Biochemist: The target is a DUF1652 domain-containing protein from an unclassified Pseudomonas.

Target sequence: MPLLDTPGQSLRPDAWSPNQAHCRVQYQLLADIEADILCRVLNHFALQFLIPQRVSVQQQESTLQVEVELDGLSWHRAGVIADKLRNLISVSSVELAMVEPSRLQAAG

Starting binder: SNNYIRKLIAAFVDGNGLLELYRNASPEEREILSEVADEIEAILEAEGLDVDLFTFDEPGPRVKEVLERVAAQ

The two are predicted to dock like this:
Amino acid sequence: MPLLDTPGQSLRPDAWSPNQAHCRVQYQLLADIEADILCRVLNHFALQFLIPQRVSVQQQESTLQVEVELDGLSWHRAGVIADKLRNLISVSSVELAMVEPSRLQAAG
Amino acid sequence: SNNYIRKLIAAFVDGNGLLELYRNASPEEREILSEVADEIEAILEAEGLDVDLFTFDEPGPRVKEVLERVAAQ
């Protein structure tokens, strides 16, 4: 609701900023139930030295629902990772969302 | 930049080298390494090889052949 100080000309940072400000993101994946799927998913973060802040796993009837949340990466990089996760044979869908930064109030 | 390509290829072929490479890199270097990884994967894709560098899978001989060629130039 606050359109304060966003005079409509203040575009999103990624619209004209090539340095890809870091953001907090959440992935929601649906995958086949396989012994190594969690390891394969998490390795995309580990091998780039990205540390998930929260991982939750819930088994549904025939699928595994995995949620991964982290910050410390750009939206562009998060999208690349989402595409890699979508290419895993056992993964049927990946939804990527930006978690609203709770510190829109100017702290610094 | 050719140096980042060679470093990343060597780390990937070595297995656990990617984590160590990233661990020792600055935040800016990590962005570069990830962009270089994208470029290497695009080269592999142009050769008909669908490879994700950030997985458990070890590269097969055709992937290694392409990577050695890329690292040599």

Structural biologist: Every structure and binding outcome here is a prediction from modelled complexes, not a measurement.

Biochemist: Give me a call on arginine in place of the binder's Leu18 with alanine in place of Asp38: keep, cut, or indifferent?

Structural biologist: Leu18 rests against the target's Leu47, and Asp38 forms a salt bridge with its Arg77. Cut; predicted binding worsens sharply. The mutant has no reliable pose. Putting charge on a hydrophobic contact or removing the salt bridge could each be responsible.

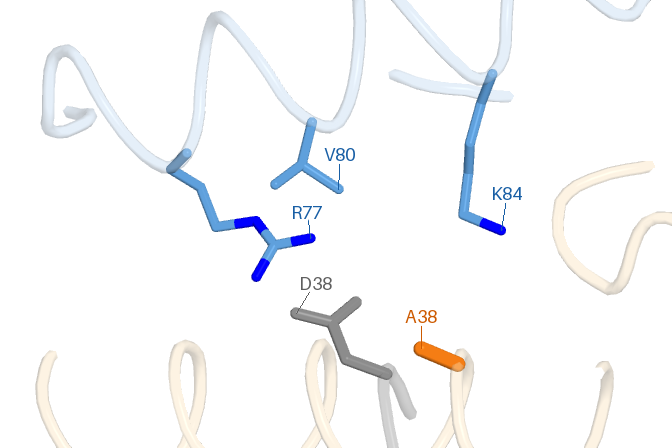
Alanine in place of Asp38 near the target's Arg77, Val80 and Lys84, with the old side chain gray, the new one orange and target residues blue. Dashes in these pictures mark polar contacts in a single prediction; a bond that most other predictions lack is treated as absent in the text.

Biochemist: How do histidine in place of the binder's Tyr22 and serine in place of Arg23 affect recognition?

Structural biologist: Both positions are in the second helix, where Tyr22 leans on the target's Gln48 and Arg23 on its Phe49. Predicted recognition suffers badly. No convincing complex emerges, perhaps because the smaller polar side chains cover this patch poorly.

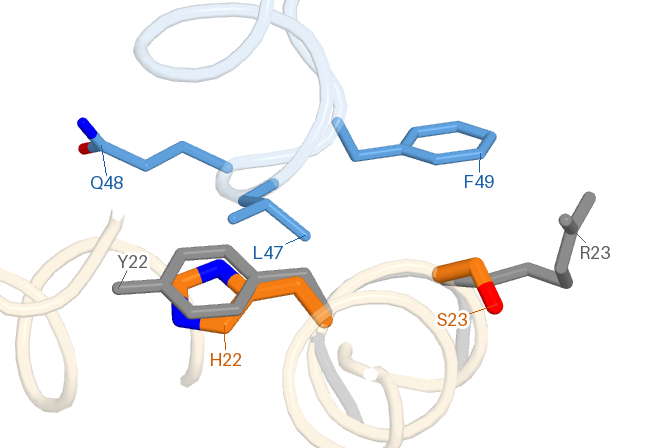
Histidine in place of Tyr22 and serine in place of Arg23, overlaid on the earlier pose by the target's Leu47, Gln48 and Phe49.

Biochemist: Do leucine in place of the binder's Val13 and tyrosine in place of Asp38 weaken or strengthen binding?

Structural biologist: Val13, in the first helix, has no lasting target contact; Asp38, in the third, pairs with the target's Arg77. They strengthen predicted binding, and this mutant becomes the running best. Leu13 stays off the interface, while Tyr38 hydrogen-bonds to the target's Gln48 and packs against Gln48, Arg77, Val80 and Lys84. The binder shifts, gaining hydrogen bonds to the target's Ser74 but losing one to His44. A ring spanning these side chains probably outweighs the salt bridge, though Leu13 may contribute.

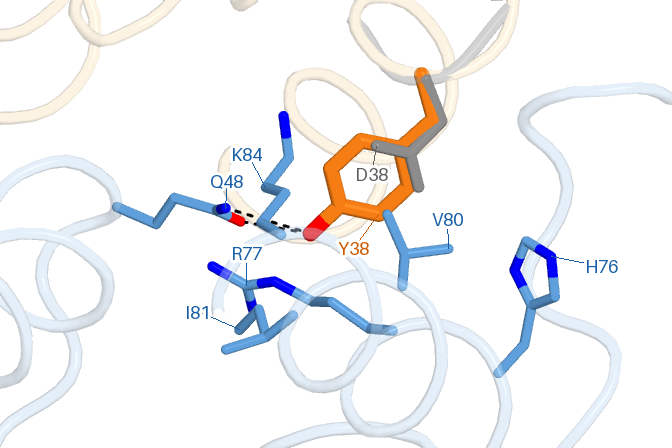
Tyrosine in place of Asp38 among the target's Gln48, Arg77, Val80 and Lys84, with the old binder overlaid on the new pose.

Biochemist: Is methionine in place of the binder's Glu35 favourable or unfavourable?

Structural biologist: Glu35, in the third helix, hydrogen-bonds to the target's His76 and lies against its Trp16. Strongly unfavourable, by prediction. Methionine only grazes His76, and in the shifted pose the binder's Tyr38 loses its hold on the target's Gln48. The carboxylate's hydrogen bond may help seat the whole helix.

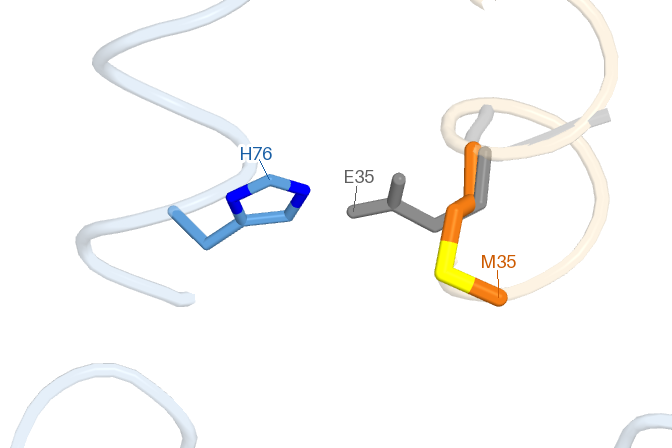
Methionine in place of Glu35 beside the target's His76, with the old binder overlaid on the new pose.

Biochemist: Keep, cut, or indifferent on leucine in place of the binder's Tyr22 with alanine in place of Ser34?

Structural biologist: Tyr22 now touches the target's Gln48 and Phe49, and Ser34 hydrogen-bonds to its Gln48 and Arg77. Keep; predicted binding improves, giving a new running best. Leu22 retains the Phe49 contact, while Ala34 scarcely reaches either former partner. As the binder moves, its Tyr38 gains a hydrogen bond to the target's Arg77, and its Glu31 leaves the target's Ser74 and Arg77 and meets Pro18. Smaller side chains may let the helices settle better, but neither replacement can be credited alone.

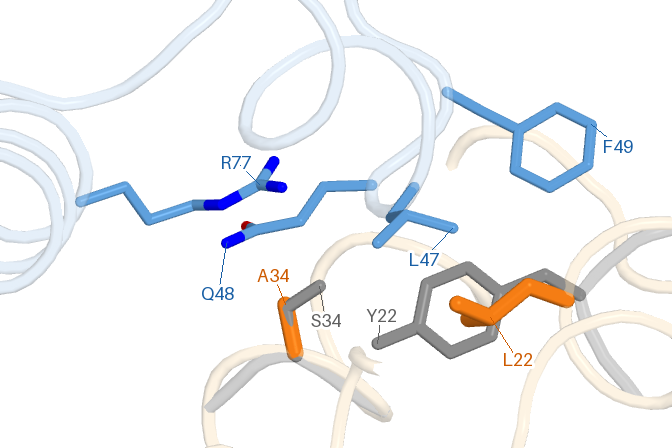
Leucine in place of Tyr22 and alanine in place of Ser34 near the target's Gln48, Phe49 and Arg77, with the old binder overlaid on the new pose.

Biochemist: Help me understand what isoleucine in place of the binder's Arg23 and alanine in place of Asp50 do to recognition.

Structural biologist: Arg23 lies against the target's Phe49, and Asp50, in a loop, just brushes its Asn87. Predicted recognition is essentially the same, so neither is carried forward. Ile23 still packs on Phe49, and Ala50 makes no lasting contact. Position 23 seems to contribute through its hydrocarbon portion more than its charge.

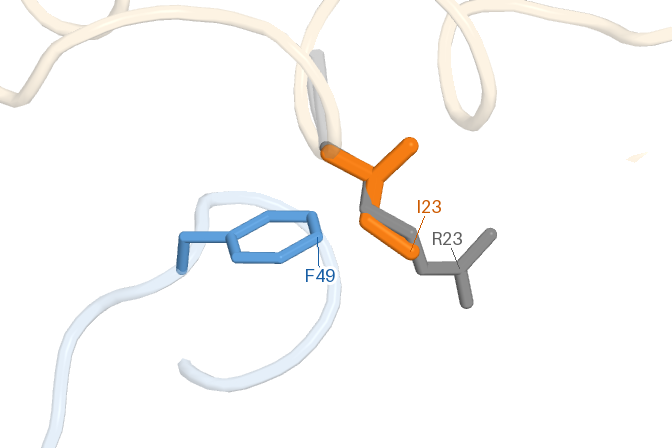
Isoleucine in place of Arg23 beside the target's Phe49.

Biochemist: Is binding weaker or stronger with aspartate in place of the binder's Glu31 and phenylalanine in place of Asp50?

Structural biologist: Glu31 sits against the target's Pro18 and His22, hydrogen-bonding to the histidine; Asp50 is marginal. Neither; predicted binding is steady, and the running best stands. Asp31 keeps the His22 bond and adds a salt bridge to the target's Arg77, but contacts with Pro18 disappear, so gains and losses may cancel. Phe50 finds no regular partner.

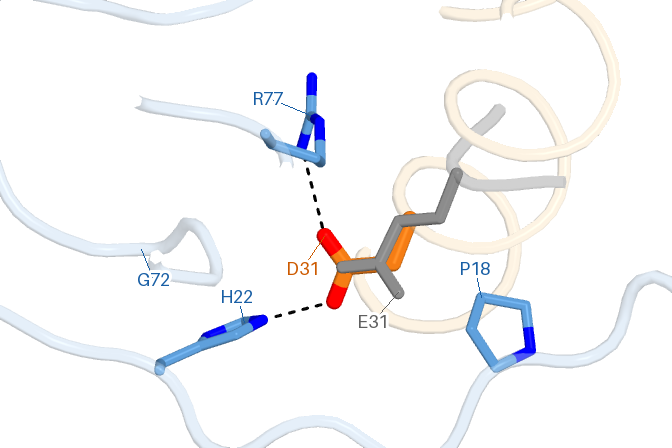
Aspartate in place of Glu31 near the target's Pro18, His22 and Arg77.

Biochemist: State whether phenylalanine in place of both the binder's Glu31 and Asp52 is favourable or unfavourable.

Structural biologist: Glu31 bonds to the target's His22, and Asp52, in a loop, forms a salt bridge with its Lys84. Highly unfavourable in the prediction, which gives no dependable pose. Phenylalanine can replace neither polar interaction, though either loss could dominate.

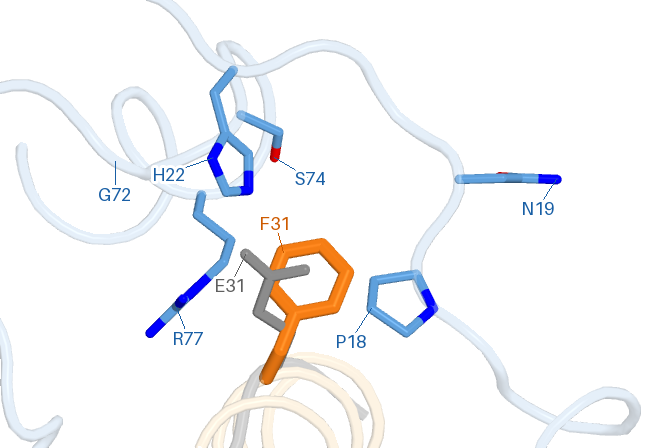
Phenylalanine in place of Glu31, overlaid on the earlier pose near the target's Pro18, His22, Ser74 and Arg77.

Biochemist: What is your call on valine in place of the binder's Thr55?

Structural biologist: This loop threonine only skims the target's Leu47. Indifferent; predicted binding is flat, and threonine stays. The similarly shaped valine skims Leu47 too, suggesting that the hydroxyl matters little.

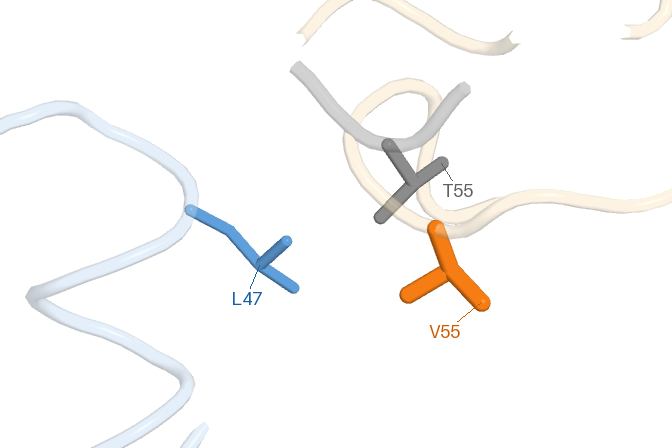
Valine in place of Thr55 beside the target's Leu47.

Biochemist: What does arginine in place of the binder's Phe54 do to recognition?

Structural biologist: Phe54 reaches from the loop to the target's Leu47, Gln48 and Lys84. Predicted recognition suffers greatly, and the binder finds no well-defined placement. Arginine probably forfeits the ring's packing while bringing positive charge close to Lys84.

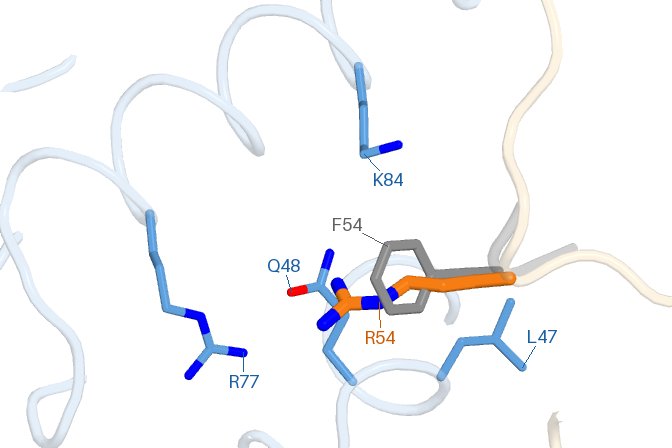
Arginine in place of Phe54, overlaid on the earlier pose by the target's Leu47, Gln48, Arg77 and Lys84.

Biochemist: Do lysine in place of the binder's Arg6 and phenylalanine in place of Tyr38 weaken or strengthen binding?

Structural biologist: Arg6 has no regular target contact. Tyr38 hydrogen-bonds to the target's Gln48 and Arg77, besides its packing. They weaken predicted binding. Phe38 packs against the same residues without those bonds, and the binder slips off the target's Pro18. Since Lys6 also stays clear of the target, the missing hydroxyl is the likelier cause.

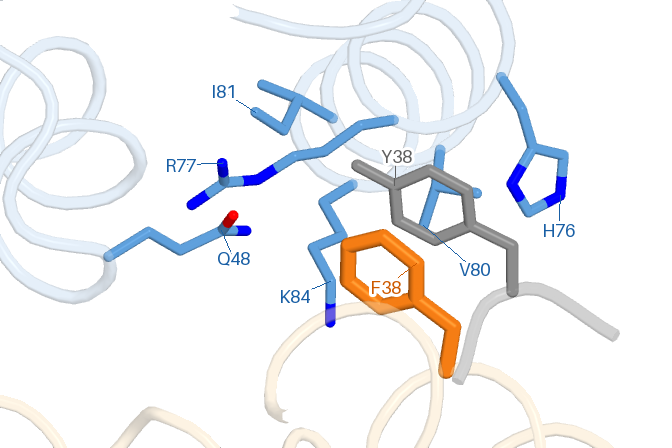
Phenylalanine in place of Tyr38 among the target's Gln48, Arg77, Val80 and Lys84.

Biochemist: Favourable or unfavourable: aspartate in place of the binder's Glu28?

Structural biologist: Glu28 rests on the target's Pro18. Neither; it looks neutral in the prediction, so glutamate remains. The shorter aspartate loses that contact, which is apparently dispensable.

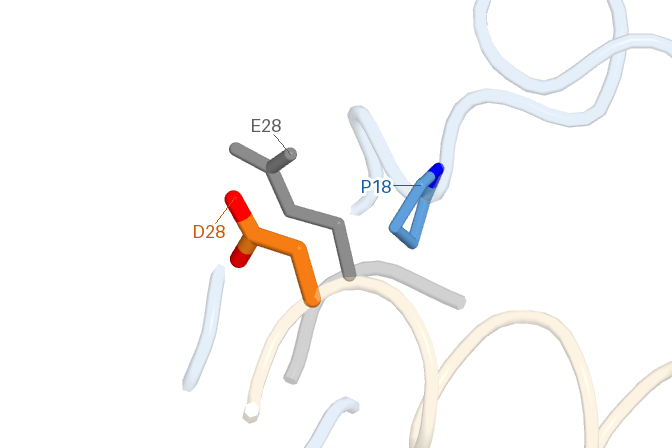
Aspartate in place of Glu28 near the target's Pro18.

Biochemist: Keep, cut, or indifferent on aspartate in place of the binder's Tyr38?

Structural biologist: The tyrosine spans the target's Gln48, Arg77, Val80 and Lys84. Cut; predicted binding worsens drastically, with no trustworthy pose. The starting binder does dock with aspartate here, but it also has Tyr22 and Ser34 contacting the target's Gln48. Without them, the interface may depend more heavily on Tyr38.

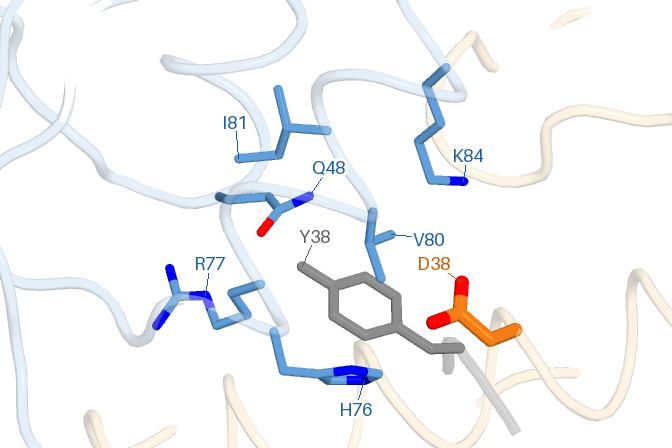
Aspartate in place of Tyr38 among the target's Gln48, Arg77, Val80 and Lys84.

Biochemist: How does recognition respond to glutamine in place of the binder's Ser1 and arginine in place of Tyr38?

Structural biologist: Ser1, at the chain's tip, lightly touches the target's Asp5 and Trp16, while Tyr38 both packs and hydrogen-bonds. Predicted recognition suffers severely, and the docking is uncertain. I suspect repulsion between Arg38 and the target's Arg77 and Lys84, although Gln1 is not ruled out.

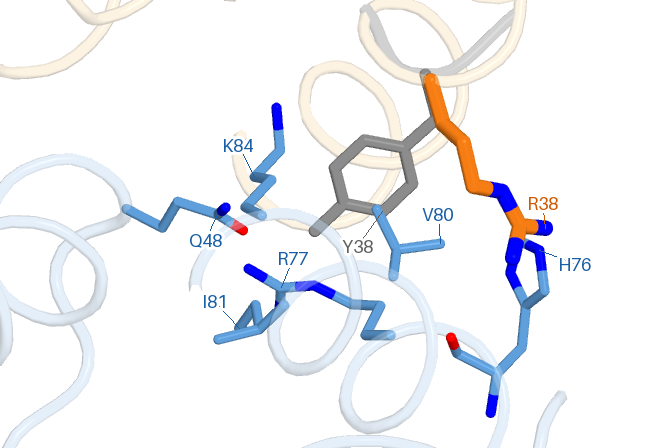
Arginine in place of Tyr38, overlaid on the earlier pose among the target's Gln48, Arg77, Val80 and Lys84.

Biochemist: Does glutamine in place of the binder's Leu19 weaken or strengthen binding?

Structural biologist: Leu19, in the second helix, lies against the target's Phe49. It strengthens predicted binding, and this becomes the running best. Gln19 packs against the target's Leu47 instead and hydrogen-bonds to its backbone, while some contact with Pro18 is lost. The amide probably supplies a directional anchor that leucine cannot, and the binder's Leu22, Arg23 and Arg30 still cover the target's Phe49.

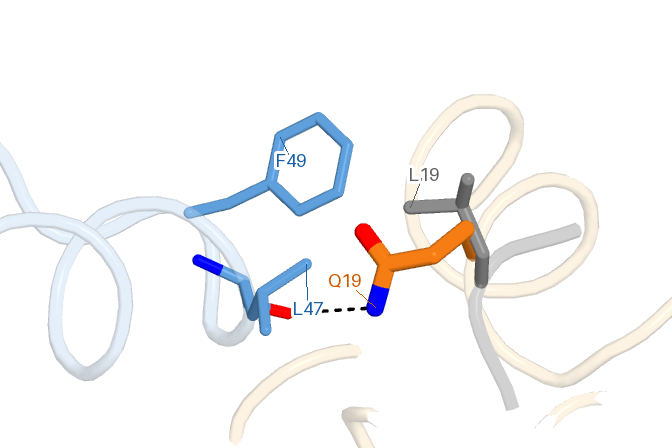
Glutamine in place of Leu19 near the target's Leu47 and Phe49.

Biochemist: Are phenylalanine in place of the binder's Ala34 and lysine in place of Glu35 favourable or unfavourable?

Structural biologist: Ala34 hardly reaches the target's Gln48 and Arg77, and Glu35 hydrogen-bonds to its His76. Very unfavourable, as modelled. Phe34 presses against Gln48 and Arg77, Lys35 lies on the target's Trp16 without the His76 bond, and the binder's Tyr38 loses contact with the target's Lys84. Losing that bond fits the methionine result, though crowding by Phe34 could also matter.

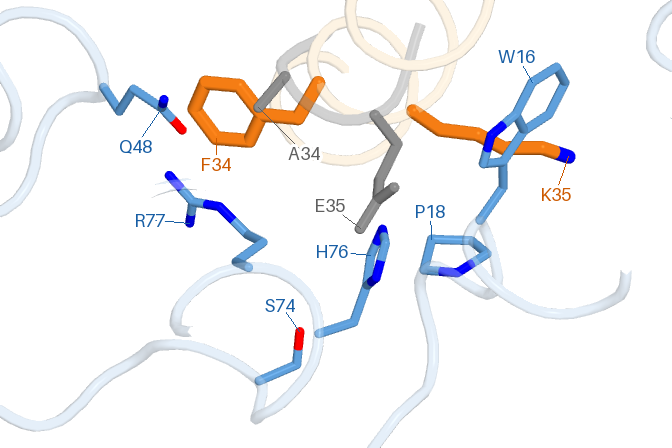
Phenylalanine in place of Ala34 and lysine in place of Glu35 near the target's Trp16, Gln48, His76 and Arg77.

Biochemist: Give me a call on asparagine in place of the binder's Asp52 with tyrosine in place of Phe54.

Structural biologist: Asp52 has its salt bridge to the target's Lys84, and Phe54 nestles against Leu47, Gln48 and Lys84. Cut; predicted binding worsens substantially. Asn52 makes only a hydrogen bond to Lys84, while Tyr54 keeps the same neighbours. The pose shifts, separating the binder's Gln19 from the target's Leu47 and breaking Glu31's bond to the target's His22. The lost charge or the added hydroxyl could be behind it.

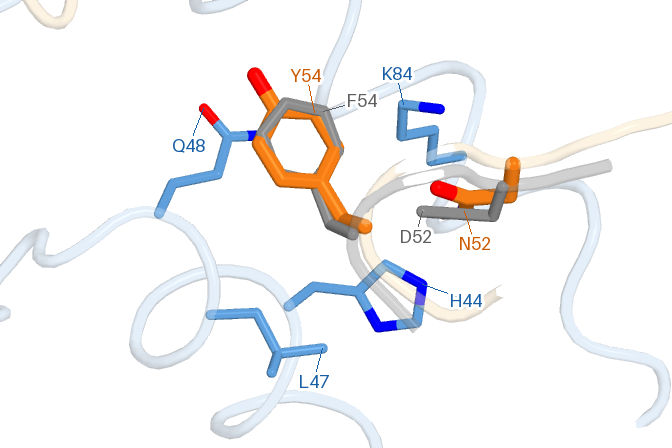
Asparagine in place of Asp52 and tyrosine in place of Phe54 near the target's His44, Leu47, Gln48 and Lys84.

Biochemist: How is recognition affected by valine in place of the binder's Leu22 and asparagine in place of Gln73?

Structural biologist: Leu22 meets the target's Phe49; Gln73, the last residue, has no lasting contact. Predicted recognition suffers. Val22 still touches Phe49 and Asn73 stays clear, but the binder's Phe54 loses the target's Lys84. Valine's shorter reach or lower helix propensity may alter the seating, though the contacts do not settle it.

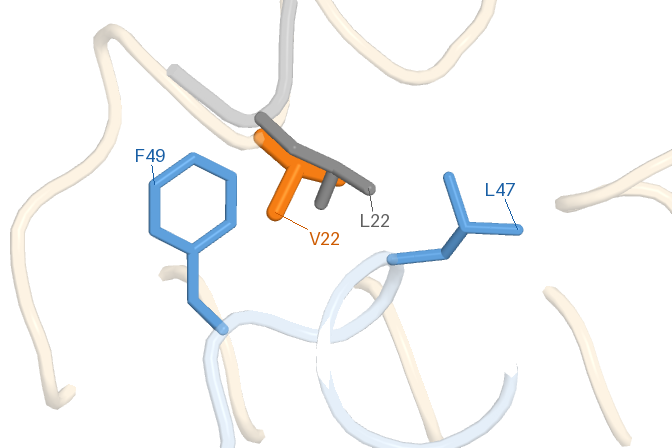
Valine in place of Leu22 near the target's Leu47 and Phe49.

Biochemist: Is binding weaker or stronger with aspartate in place of the binder's Glu39 and isoleucine in place of Val70?

Structural biologist: Glu39 lies against the target's Leu4, and Val70, in the fourth helix, is off the interface. Neither; predicted binding holds steady, and the running best is unchanged. Asp39 touches the target's Trp16 instead, perhaps an even trade, and Ile70 gains no partner.

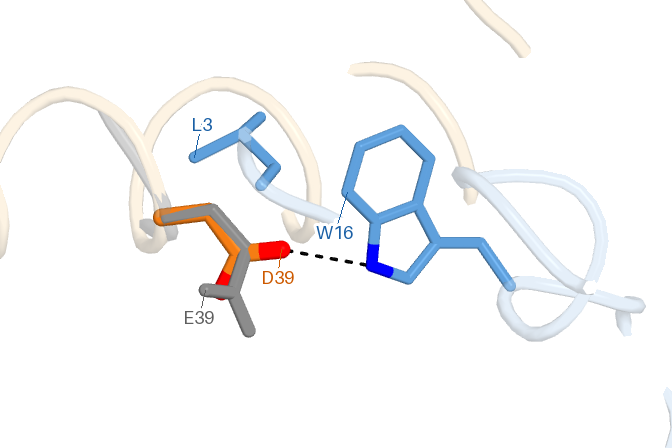
Aspartate in place of Glu39 near the target's Leu3 and Trp16, with the old binder overlaid on the new pose.

Biochemist: Which design is best overall?

Structural biologist: The one carrying Leu13, Gln19, Leu22, Ala34 and Tyr38. Its predicted binding is far better than the starting binder's, and its interface is modelled with confidence.

Final binder: SNNYIRKLIAAFLDGNGLQELLRNASPEEREILAEVAYEIEAILEAEGLDVDLFTFDEPGPRVKEVLERVAAQ

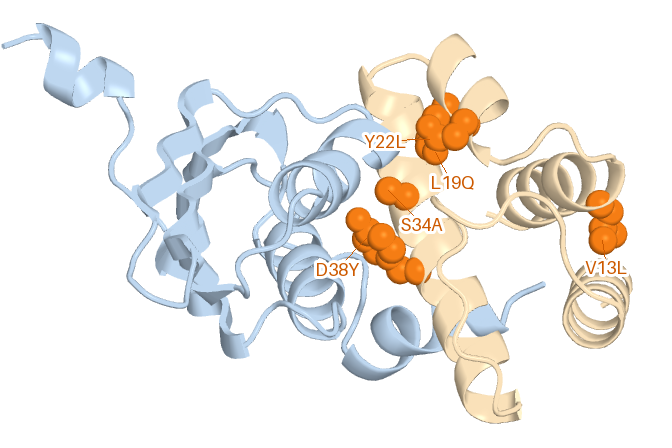
The final complex, with the target pale blue, the binder pale orange and side chains that differ from the start as orange spheres.

Biochemist: What does this target want from a binder?

Structural biologist: The predictions favour aromatic packing surrounded by well-placed polar bonds. Binder position 38 does best with tyrosine, its ring against the target's Gln48, Arg77, Val80 and Lys84 and its hydroxyl bonding to Gln48 and Arg77. The binder's Phe54 supplies another ring, against the target's Leu47, Gln48 and Lys84.

Around them, the predictions favour glutamine at 19 for the backbone of the target's Leu47, and glutamate at 35 for its His76. Less certainly, because these positions change only in pairs, they favour an acid at 31 for the target's His22, aspartate at 52 for its Lys84, leucine at 22 and arginine or isoleucine at 23 for its Phe49, and a small residue at 34. Binder positions 28, 39, 50 and 55 appear tolerant of the replacements tried.

The models argue against positive charge facing the target's Arg77 and Lys84, against giving up either ring or the tyrosine hydroxyl, and against trading hydrogen-bonding acids for hydrophobic bulk.